# Design review: a nanobody against a bacterial PqqD family protein

The starting design is a 124-residue nanobody that lies across the strands of its target, a bacterial PqqD family protein, and extends CDR3 toward a neighbouring helix.

Target sequence: MYRKNPRVLETDLAHELILLDPGTGEMFSLNETGRRVWRALPADSAIALARELEAALEVDLETAERDVRALLHRLRASDLIQAE

Starting nanobody: QVQLVESGGGMVQPGGSLRLSCAASGFVSGILFDAWVRRAPGKGPEWVSTIHVSLGTTYYADSVKGRFTISRDNAKNTLYLQMNSLKPEDTALYYCARLVFRGGGGISRPMTYWGQGTQVTVSS

Modelled complex:
Amino acid sequence: MYRKNPRVLETDLAHELILLDPGTGEMFSLNETGRRVWRALPADSAIALARELEAALEVDLETAERDVRALLHRLRASDLIQAE
Amino acid sequence: QVQLVESGGGMVQPGGSLRLSCAASGFVSGILFDAWVRRAPGKGPEWVSTIHVSLGTTYYADSVKGRFTISRDNAKNTLYLQMNSLKPEDTALYYCARLVFRGGGGISRPMTYWGQGTQVTVSS
């Protein structure tokens, strides 16, 4: 189970999503794939997100799952999402 | 290269006002945000406010909402922070920052340029 950290602020730009953590002042940019993952939260699993990406984009499921797991890892390490 | 120089700090009584300036020089391409961050004595950095340079969208920490206003003069490439109704807890070294996003895979952090800081002291 993955969910957004509710304190994170968003700025949605044409090709990127900017996240700001007001607790630390840190900012992050998500590309189009990352933007879609973020907007699909909360999600039960990485594979559920990967299936959404496979359906929405021209990418196979194996690649989508690898990219989603890498992205979720980095989002969690930056305290932008919560797992469990 | 970007250089940032803050000014306008000083000593003021509670309830007073100050306007900070941050003059930027140099060129950098990308998606740009400017921010104010403050550091009170003995404390870590605290984010104050952020503005998207092109769109003008602004964000504020809860502690300053309604009292502080971030703005830019794009012709002068200068960032401002208007601080009204100042409180002793606003006492800090105030830094401006320019955050530059150039894209990248998945998630990325910006390149950040910092000024030297300007002191604000709110005391009776």

Every structure and binding outcome here comes from computation, not measurement. Numbering is sequential along each chain and follows no antibody scheme.

The binder's Phe33, Thr50, Leu99 and Phe101 surround target Met27, while framework Trp47 covers target Leu20, Pro22 and Gly25. In CDR3, Gly106 and Ser108 pair with the backbone of target Asn31 and Ser29, and between them Ile107 rests against target Phe28, Leu30, Leu71 and Arg74. Each mutant changes three binder residues in the best design so far.

## Mutant 1

Val28Thr changes a CDR1 residue with no steady contact. Gly106Ala adds a methyl group where the backbone bonds to target Asn31, and Arg109Pro replaces a residue that touches target Phe28 and forms a salt bridge with target Glu26. The takeaway is that predicted binding improves, and all three mutations carry forward.

Ala106 keeps the backbone bond and reaches target Leu71, while Pro109 keeps only the packing. Binder Gly104 gains a bond to target Asn31, and Ile107 now also meets target Leu75. A stiffer, better-packed CDR3 may outweigh the lost salt bridge, though no single mutation can be credited.

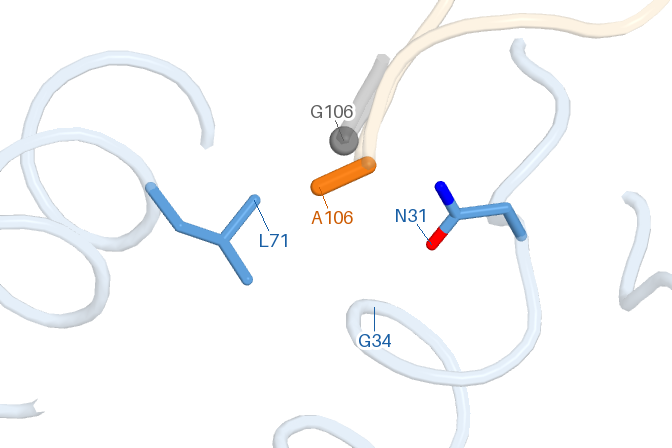
Gly106Ala beside target Asn31, Gly34 and Leu71, with the old residue gray, the new one orange and the target blue. Dashes in these pictures mark polar contacts in a single prediction; the discussion ignores those that don't recur across predictions.

## Mutant 2

His52Phe alters a residue that grazes target Thr11 and Leu13. Tyr59Arg removes a ring that touches target Leu9 and Leu20 and bonds to Thr11, and Phe101Pro removes one spanning target Ile18, Met27, Phe28 and Ser29. This binder is predicted to be far looser than the best design so far and is dropped.

No reliable pose emerges. Proline probably cannot cover the hydrophobic surface that Phe101 does, and it may also distort CDR3.

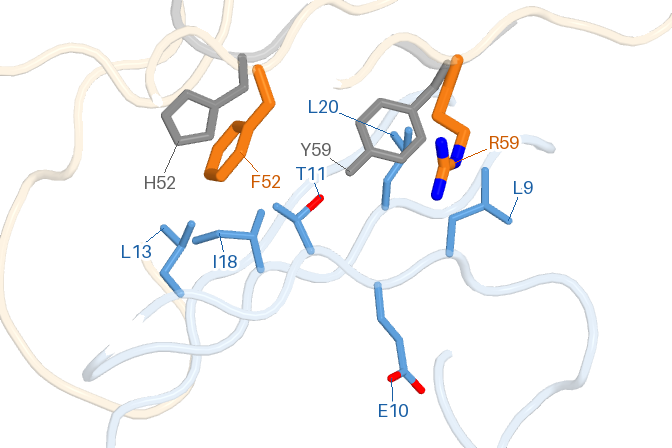
Tyr59Arg and His52Phe laid onto the earlier pose, near target Leu9, Thr11, Leu13 and Leu20.

## Mutant 3

Gly104Ser changes a glycine bonded to target Asn31. Ala106Gly and Pro109Arg restore the starting residues at positions touching target Leu71 and Phe28. With these in place, predicted binding falls sharply, and none is kept.

The salt bridge to target Glu26 returns, but position 106 loses its packing and Ser104 makes no steady contact. The charge pair apparently cannot make up for a poorer fit of the loop.

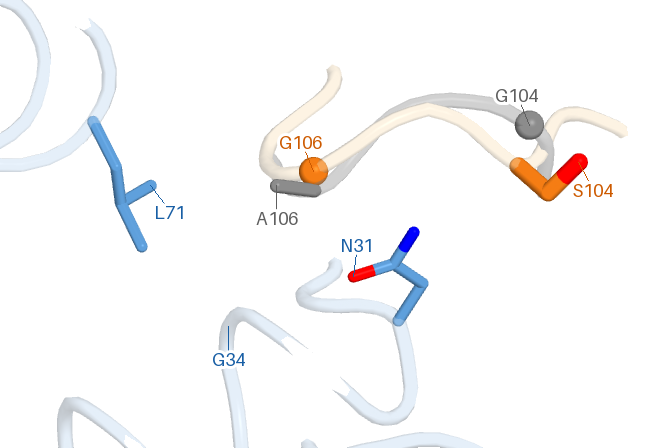
Ala106Gly and Gly104Ser with target Asn31, Gly34 and Leu71.

## Mutant 4

Phe33His changes the ring on target Ile18 and Met27, Tyr59His the ring on target Leu9, Thr11 and Leu20, and Gly104Leu the glycine bonded to target Asn31. The mutant's modelled engagement with the target fades greatly, so it is set aside.

Its placement is too uncertain to show contacts. A polar imidazole may suit the greasy patch under position 33 poorly, and leucine may restrict the CDR3 turn.

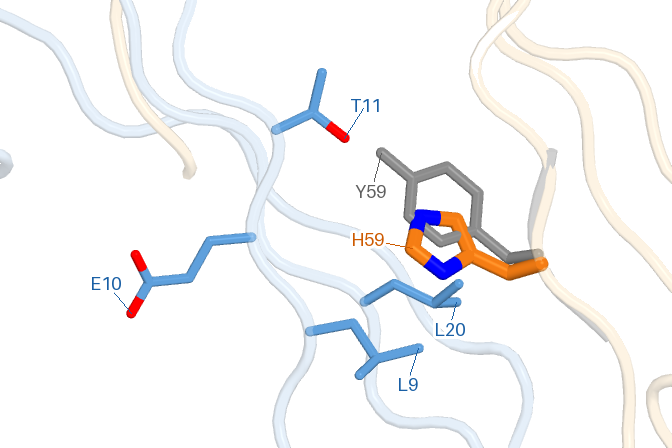
Tyr59His laid onto the earlier pose, near target Leu9, Glu10, Thr11 and Leu20.

## Mutant 5

Leu55Thr, Thr58Ala and Tyr59Pro all lie in CDR2. Leu55 only brushes target Leu13, Thr58 has no steady partner, and Tyr59 touches target Leu9 and Leu20 and bonds to Thr11. With the best design so far as the baseline, the set raises predicted affinity and carries forward.

Pro59 touches only target Leu9, and Thr55 and Ala58 make no lasting contact. The tyrosine's hydrogen bond therefore looks dispensable here. The contacts do not explain the gain, although a change in the shape of CDR2 could.

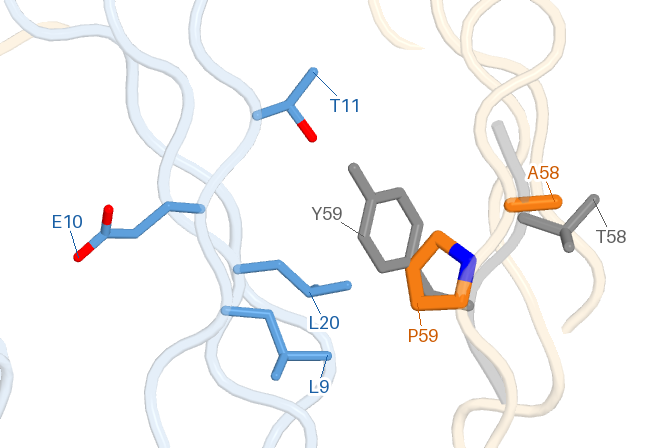
Tyr59Pro and Thr58Ala with target Leu9, Glu10, Thr11 and Leu20.

## Mutant 6

Ile31Thr changes a CDR1 residue lying on target Leu13 and Glu16, and Gly105Ala a CDR3 glycine bonded to target Asn31. Ile107Tyr enlarges the side chain in the pocket formed by target Phe28, Leu30, Leu71, Arg74 and Leu75. Predicted binding is down against the best design so far, which stands.

Thr31 bonds to target Glu16 but leaves Leu13. Tyr107 keeps the pocket contacts and bonds to target Ser78, but its backbone bond to target Arg74 goes, and Ala106 slips off target Leu71. The new hydrogen bonds seem not to repay the lost packing.

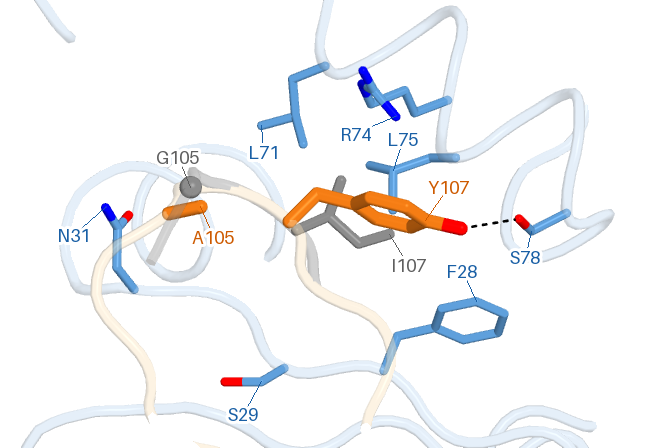
Ile107Tyr and Gly105Ala with target Phe28, Asn31, Leu71, Arg74, Leu75 and Ser78.

## Mutant 7

Ile31Lys puts a charge beside target Leu13 and Glu16. Gly104Arg and Ser108Gln lengthen residues whose backbones bond to target Asn31 and Ser29. The upshot is that computed binding deteriorates severely, and the mutant is discarded.

Lys31 forms a salt bridge with target Glu16 but loses Leu13. Gln108 keeps its backbone bond, Arg104 finds no steady partner, and binder Phe101 comes off target Ile18. A salt bridge again appears to be poor compensation for disturbed packing.

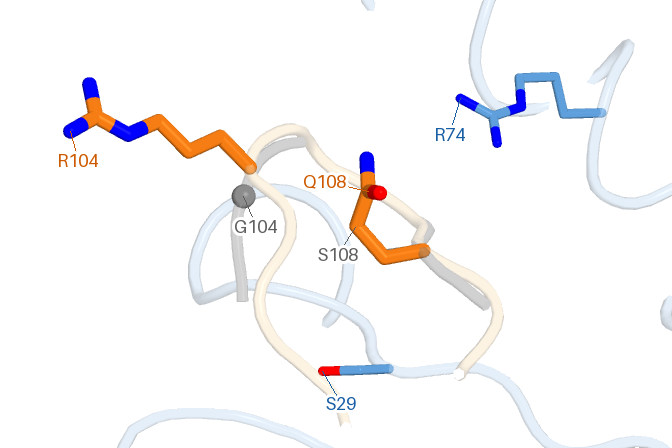
Ser108Gln and Gly104Arg with target Ser29 and Arg74.

## Mutant 8

Ile31Pro alters the contact with target Leu13 and Glu16, Phe33Tyr adds a hydroxyl to the ring on target Thr11, Ile18 and Met27, and Gly105Asn changes a partner of target Asn31. The prediction is a much looser binder than the best design so far, so nothing is retained.

The complex cannot be modelled with confidence. Proline may bend CDR1, or the hydroxyl may be buried without a partner.

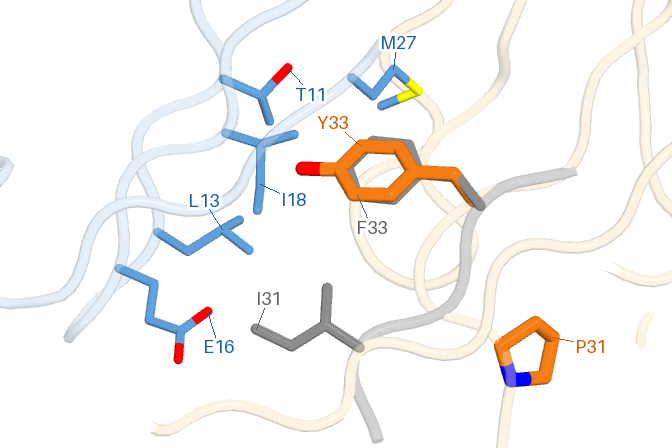
Phe33Tyr and Ile31Pro laid onto the earlier pose, near target Thr11, Leu13, Glu16, Ile18 and Met27.

## Mutant 9

Pro59Asp brings an acid to target Leu9, Ile107Val shortens the pocket residue by one carbon, and Ser108Lys changes the partner of target Ser29. With these in place, expected binding drops steeply, and the set is rejected.

Asp59 and Lys108 keep their partners. Val107, however, loses both packing and backbone bonding to target Arg74, and Gly104 lets go of target Asn31. An underfilled pocket may loosen the loop, though the new charges could also contribute.

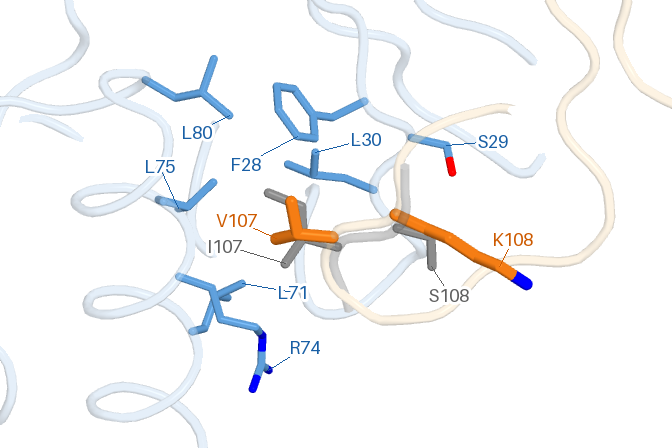
Ile107Val and Ser108Lys with target Phe28, Ser29, Leu30, Leu71, Arg74 and Leu75.

## Mutant 10

Gly105Asp and Ser108Asp place acids at positions bonded to target Asn31 and Ser29, while Ile107Thr puts a hydroxyl in the pocket beside target Phe28. Predicted engagement weakens greatly, and the mutant goes no further.

There is no dependable pose to inspect. Threonine is probably too small and polar for the leucine-lined pocket, and the acids would be costly to strip of water.

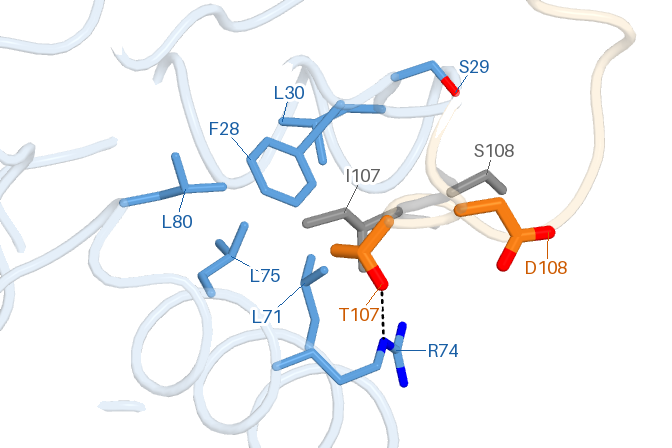
Ile107Thr and Ser108Asp laid onto the earlier pose, near target Phe28, Ser29, Leu30, Leu71 and Arg74.

## Mutant 11

His52Ser shrinks a residue resting on target Leu13, Ser108Thr adds a branch to the partner of target Ser29, and Pro110Ala replaces a CDR3 proline that skims target Met27. Relative to the best design so far, the set lowers predicted affinity and is not adopted.

Thr108 keeps its bond and Ala110 gains a backbone bond to target Met27, but Ser52 has no steady contact. Lost packing or a more flexible CDR3 may outweigh the added bond.

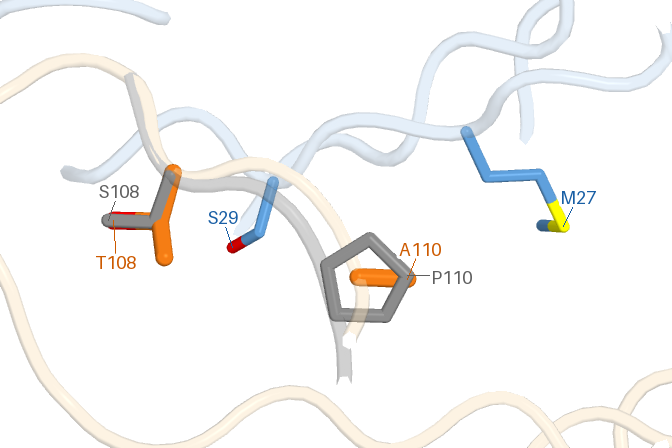
Ser108Thr and Pro110Ala with target Met27 and Ser29.

## Mutant 12

Gly104Thr and Gly105Asn replace both glycines bonded to target Asn31, and Ile107Asn puts an amide among target Phe28, Leu30, Leu71 and Leu75. Computed binding is far down against the best design so far, which is unchanged.

The binder finds no convincing position. Burying an amide among hydrocarbons is a likely cost, possibly alongside strain in the turn.

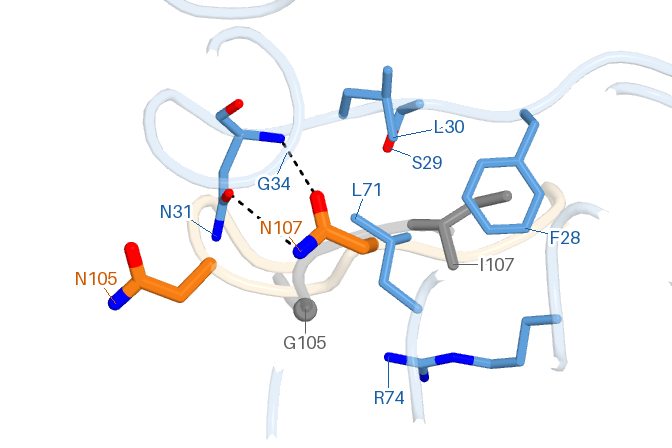
Ile107Asn and Gly105Asn laid onto the earlier pose, near target Phe28, Leu30, Asn31, Leu71 and Arg74.

## Mutant 13

His52Phe changes a contact with target Leu13, Leu99Tyr enlarges one with target Met27, and Phe101Leu removes the ring spanning target Ile18 and Met27 through Ser29. The result is that predicted binding deteriorates badly, and all three are dropped.

With no trustworthy pose, the reason is tentative. Tyrosine may crowd the target's methionine while leucine covers too little of the strands.

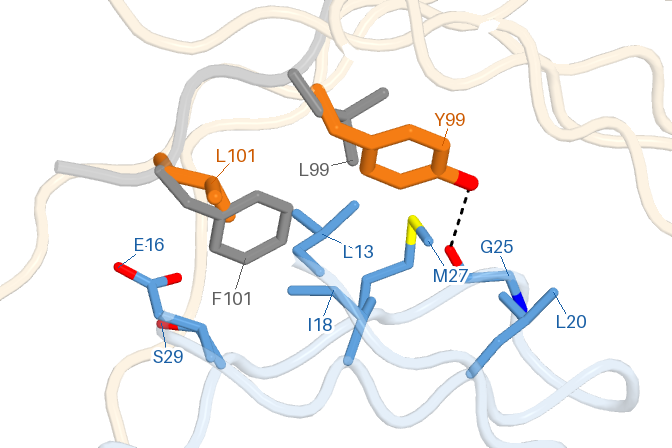
Phe101Leu and Leu99Tyr laid onto the earlier pose, near target Ile18, Leu20, Met27 and Ser29.

## Mutant 14

Ile31Tyr enlarges the residue on target Leu13 and Glu16, Leu99Ile reshapes a contact with target Met27, and Gly103His changes a CDR3 glycine that hardly reaches target Glu16. This binder is expected to be far looser than the best design so far and is set aside.

Ile99 keeps its contact, but neither Tyr31 nor His103 holds the target steadily. Binder Pro59 and Gly104 also lose their partners, suggesting that the added bulk shifts the whole interface.

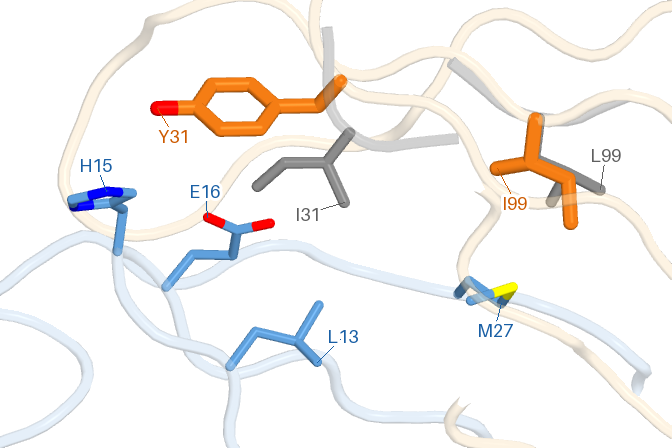
Ile31Tyr and Leu99Ile with target Leu13, His15, Glu16 and Met27.

## Mutant 15

Thr50Ser trims a CDR2 contact with target Met27, Phe101Tyr adds a hydroxyl over the same strand, and Ile107Trp puts a double ring at the pocket beside target Phe28. With these in place, modelled binding falls a long way, and none carries forward.

No pose is well supported. Tryptophan may overfill the pocket, and the surface under position 101 may not accommodate a hydroxyl.

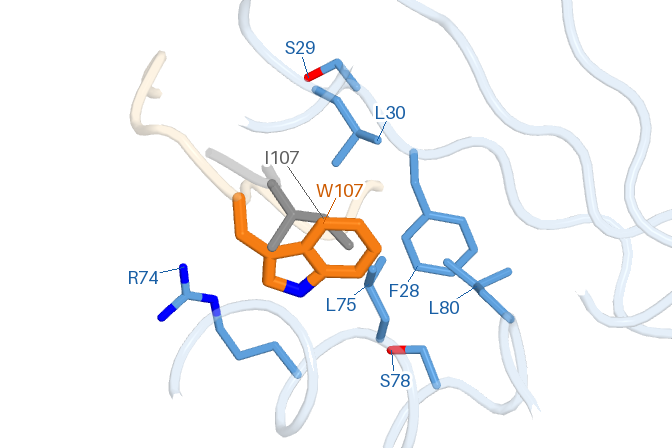
Ile107Trp laid onto the earlier pose, near target Phe28, Leu30, Arg74, Leu75, Ser78 and Leu80.

## Mutant 16

Phe33Asp replaces the ring on target Thr11, Ile18 and Met27. Pro59Trp and Gly105Tyr add large rings at positions contacting target Leu9 and Asn31. The mutant's computed engagement fades sharply, and it is discarded.

Its binding geometry is unresolved. A carboxylate against hydrophobic side chains is a plausible cause, though either new ring could also clash.

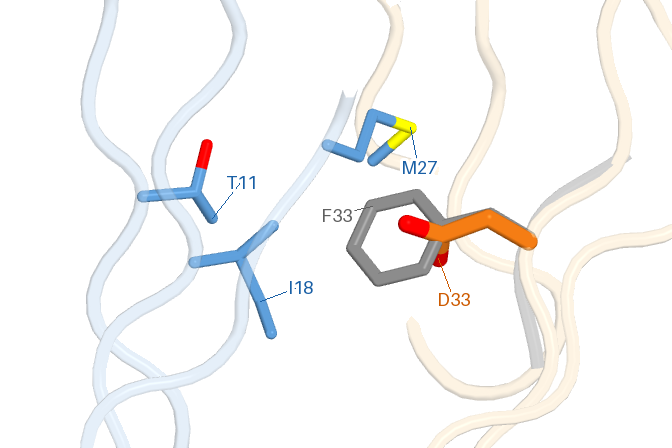
Phe33Asp laid onto the earlier pose, near target Thr11, Ile18 and Met27.

## Mutant 17

Ile31Tyr enlarges the residue on target Leu13 and Glu16, Pro59Leu the one on target Leu9, and Leu99Phe one on target Met27. Against the best design so far, the set greatly lowers predicted affinity and is not kept.

Tyr31 touches only target Glu16, and Leu59 trades its partner for glancing contacts with target Thr11 and Leu20. Phe99 stays on the methionine. Shape seems to matter more here than hydrophobic bulk.

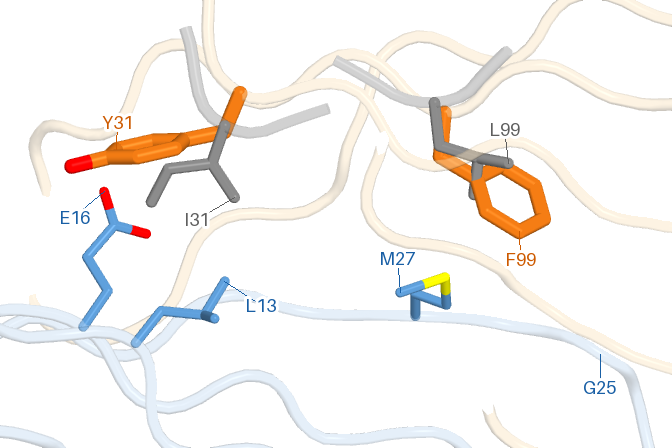
Ile31Tyr and Leu99Phe with target Leu13, Glu16, Gly25 and Met27.

## Mutant 18

Gly105Pro and Ala106Met change two residues bonded to target Asn31, the second also touching target Leu71. Ser108Met changes the partner of target Ser29. Predicted binding is about flat against the best design so far, which stays in place.

All three positions keep their backbone bonds, which may explain their tolerance. Met106 also reaches target Thr33, Gly34 and Asp67, but Ile107 loses its bond to target Arg74, so gains and losses may cancel.

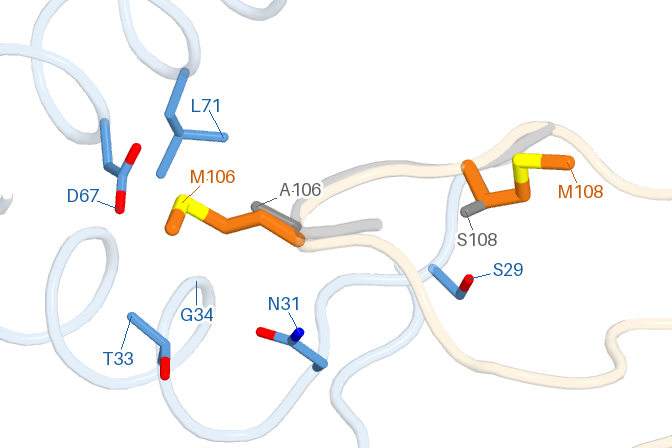
Ala106Met and Ser108Met with target Ser29, Asn31, Thr33, Gly34, Asp67 and Leu71.

## Mutant 19

Ala106Pro changes the residue on target Asn31 and Leu71, Ser108Thr the partner of target Ser29, and Pro110Ala a faint contact with target Met27. The takeaway is that predicted binding deteriorates, and the set is dropped.

Pro106 and Thr108 preserve the old contacts and Ala110 adds a backbone bond to target Met27, so contacts do not explain the decline. Mutant 11 shares Ser108Thr and Pro110Ala, which casts suspicion on that pair without separating them.

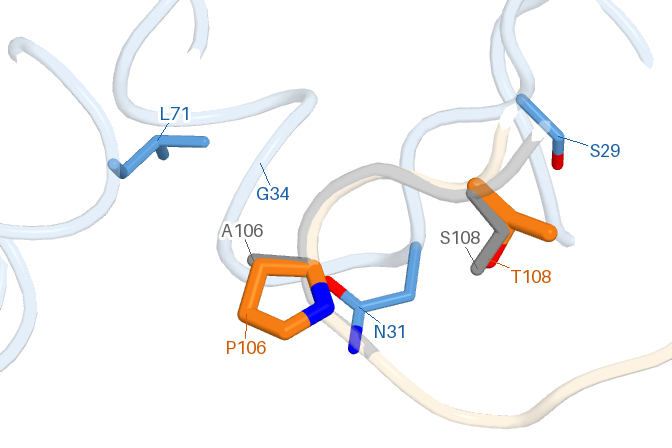
Ala106Pro and Ser108Thr with target Ser29, Asn31, Gly34 and Leu71.

## The resulting design

The overall best is mutant 5, which carries Val28Thr, Gly106Ala and Arg109Pro along with Leu55Thr, Thr58Ala and Tyr59Pro. Its predicted binding is far better than the starting design's, and confidence in its modelled interface is moderate.

Final nanobody: QVQLVESGGGMVQPGGSLRLSCAASGFTSGILFDAWVRRAPGKGPEWVSTIHVSTGTAPYADSVKGRFTISRDNAKNTLYLQMNSLKPEDTALYYCARLVFRGGGAISPPMTYWGQGTQVTVSS

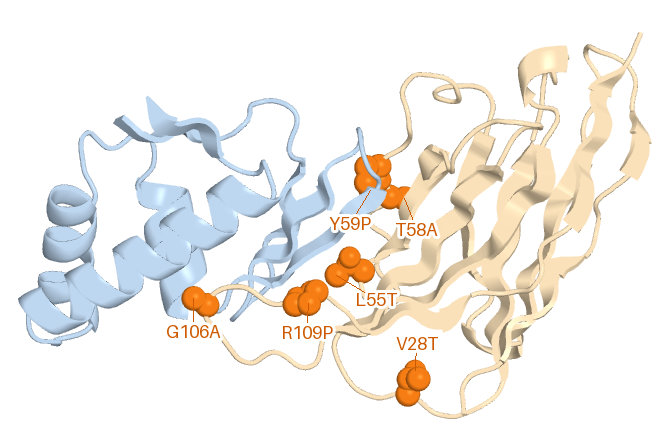
The final complex, with the target pale blue, the binder pale orange and the side chains that differ from the start as orange spheres.

## What this target wants

Because mutations always come in threes, preferences at single positions are inferences. The predictions favor a close hydrophobic fit around target Ile18 and Met27, supplied by binder Phe33 and Phe101 with Leu99 alongside. Every mutant that replaces either phenylalanine, even with tyrosine, lacks a reliable pose. Binder Ile31 and His52 cover target Leu13, and Trp47, never varied, covers target Leu20.

At binder position 107, the predictions favor isoleucine for the pocket between target Phe28 and the helix bearing Leu71, Arg74 and Leu75. Mutants with smaller, polar or aromatic residues there all fare worse. The surrounding loop bonds to target Ser29 and Asn31 through its backbone and does best with Gly104, Ala106 and Pro109, although positions 105, 106 and 108 can accept proline, methionine and methionine together. In CDR2, a compact Pro59 on target Leu9 appears sufficient.

The predictions disfavor charge or extra bulk on the hydrophobic patches, replacing binder Gly104, and giving up close packing for a new salt bridge or hydrogen bond.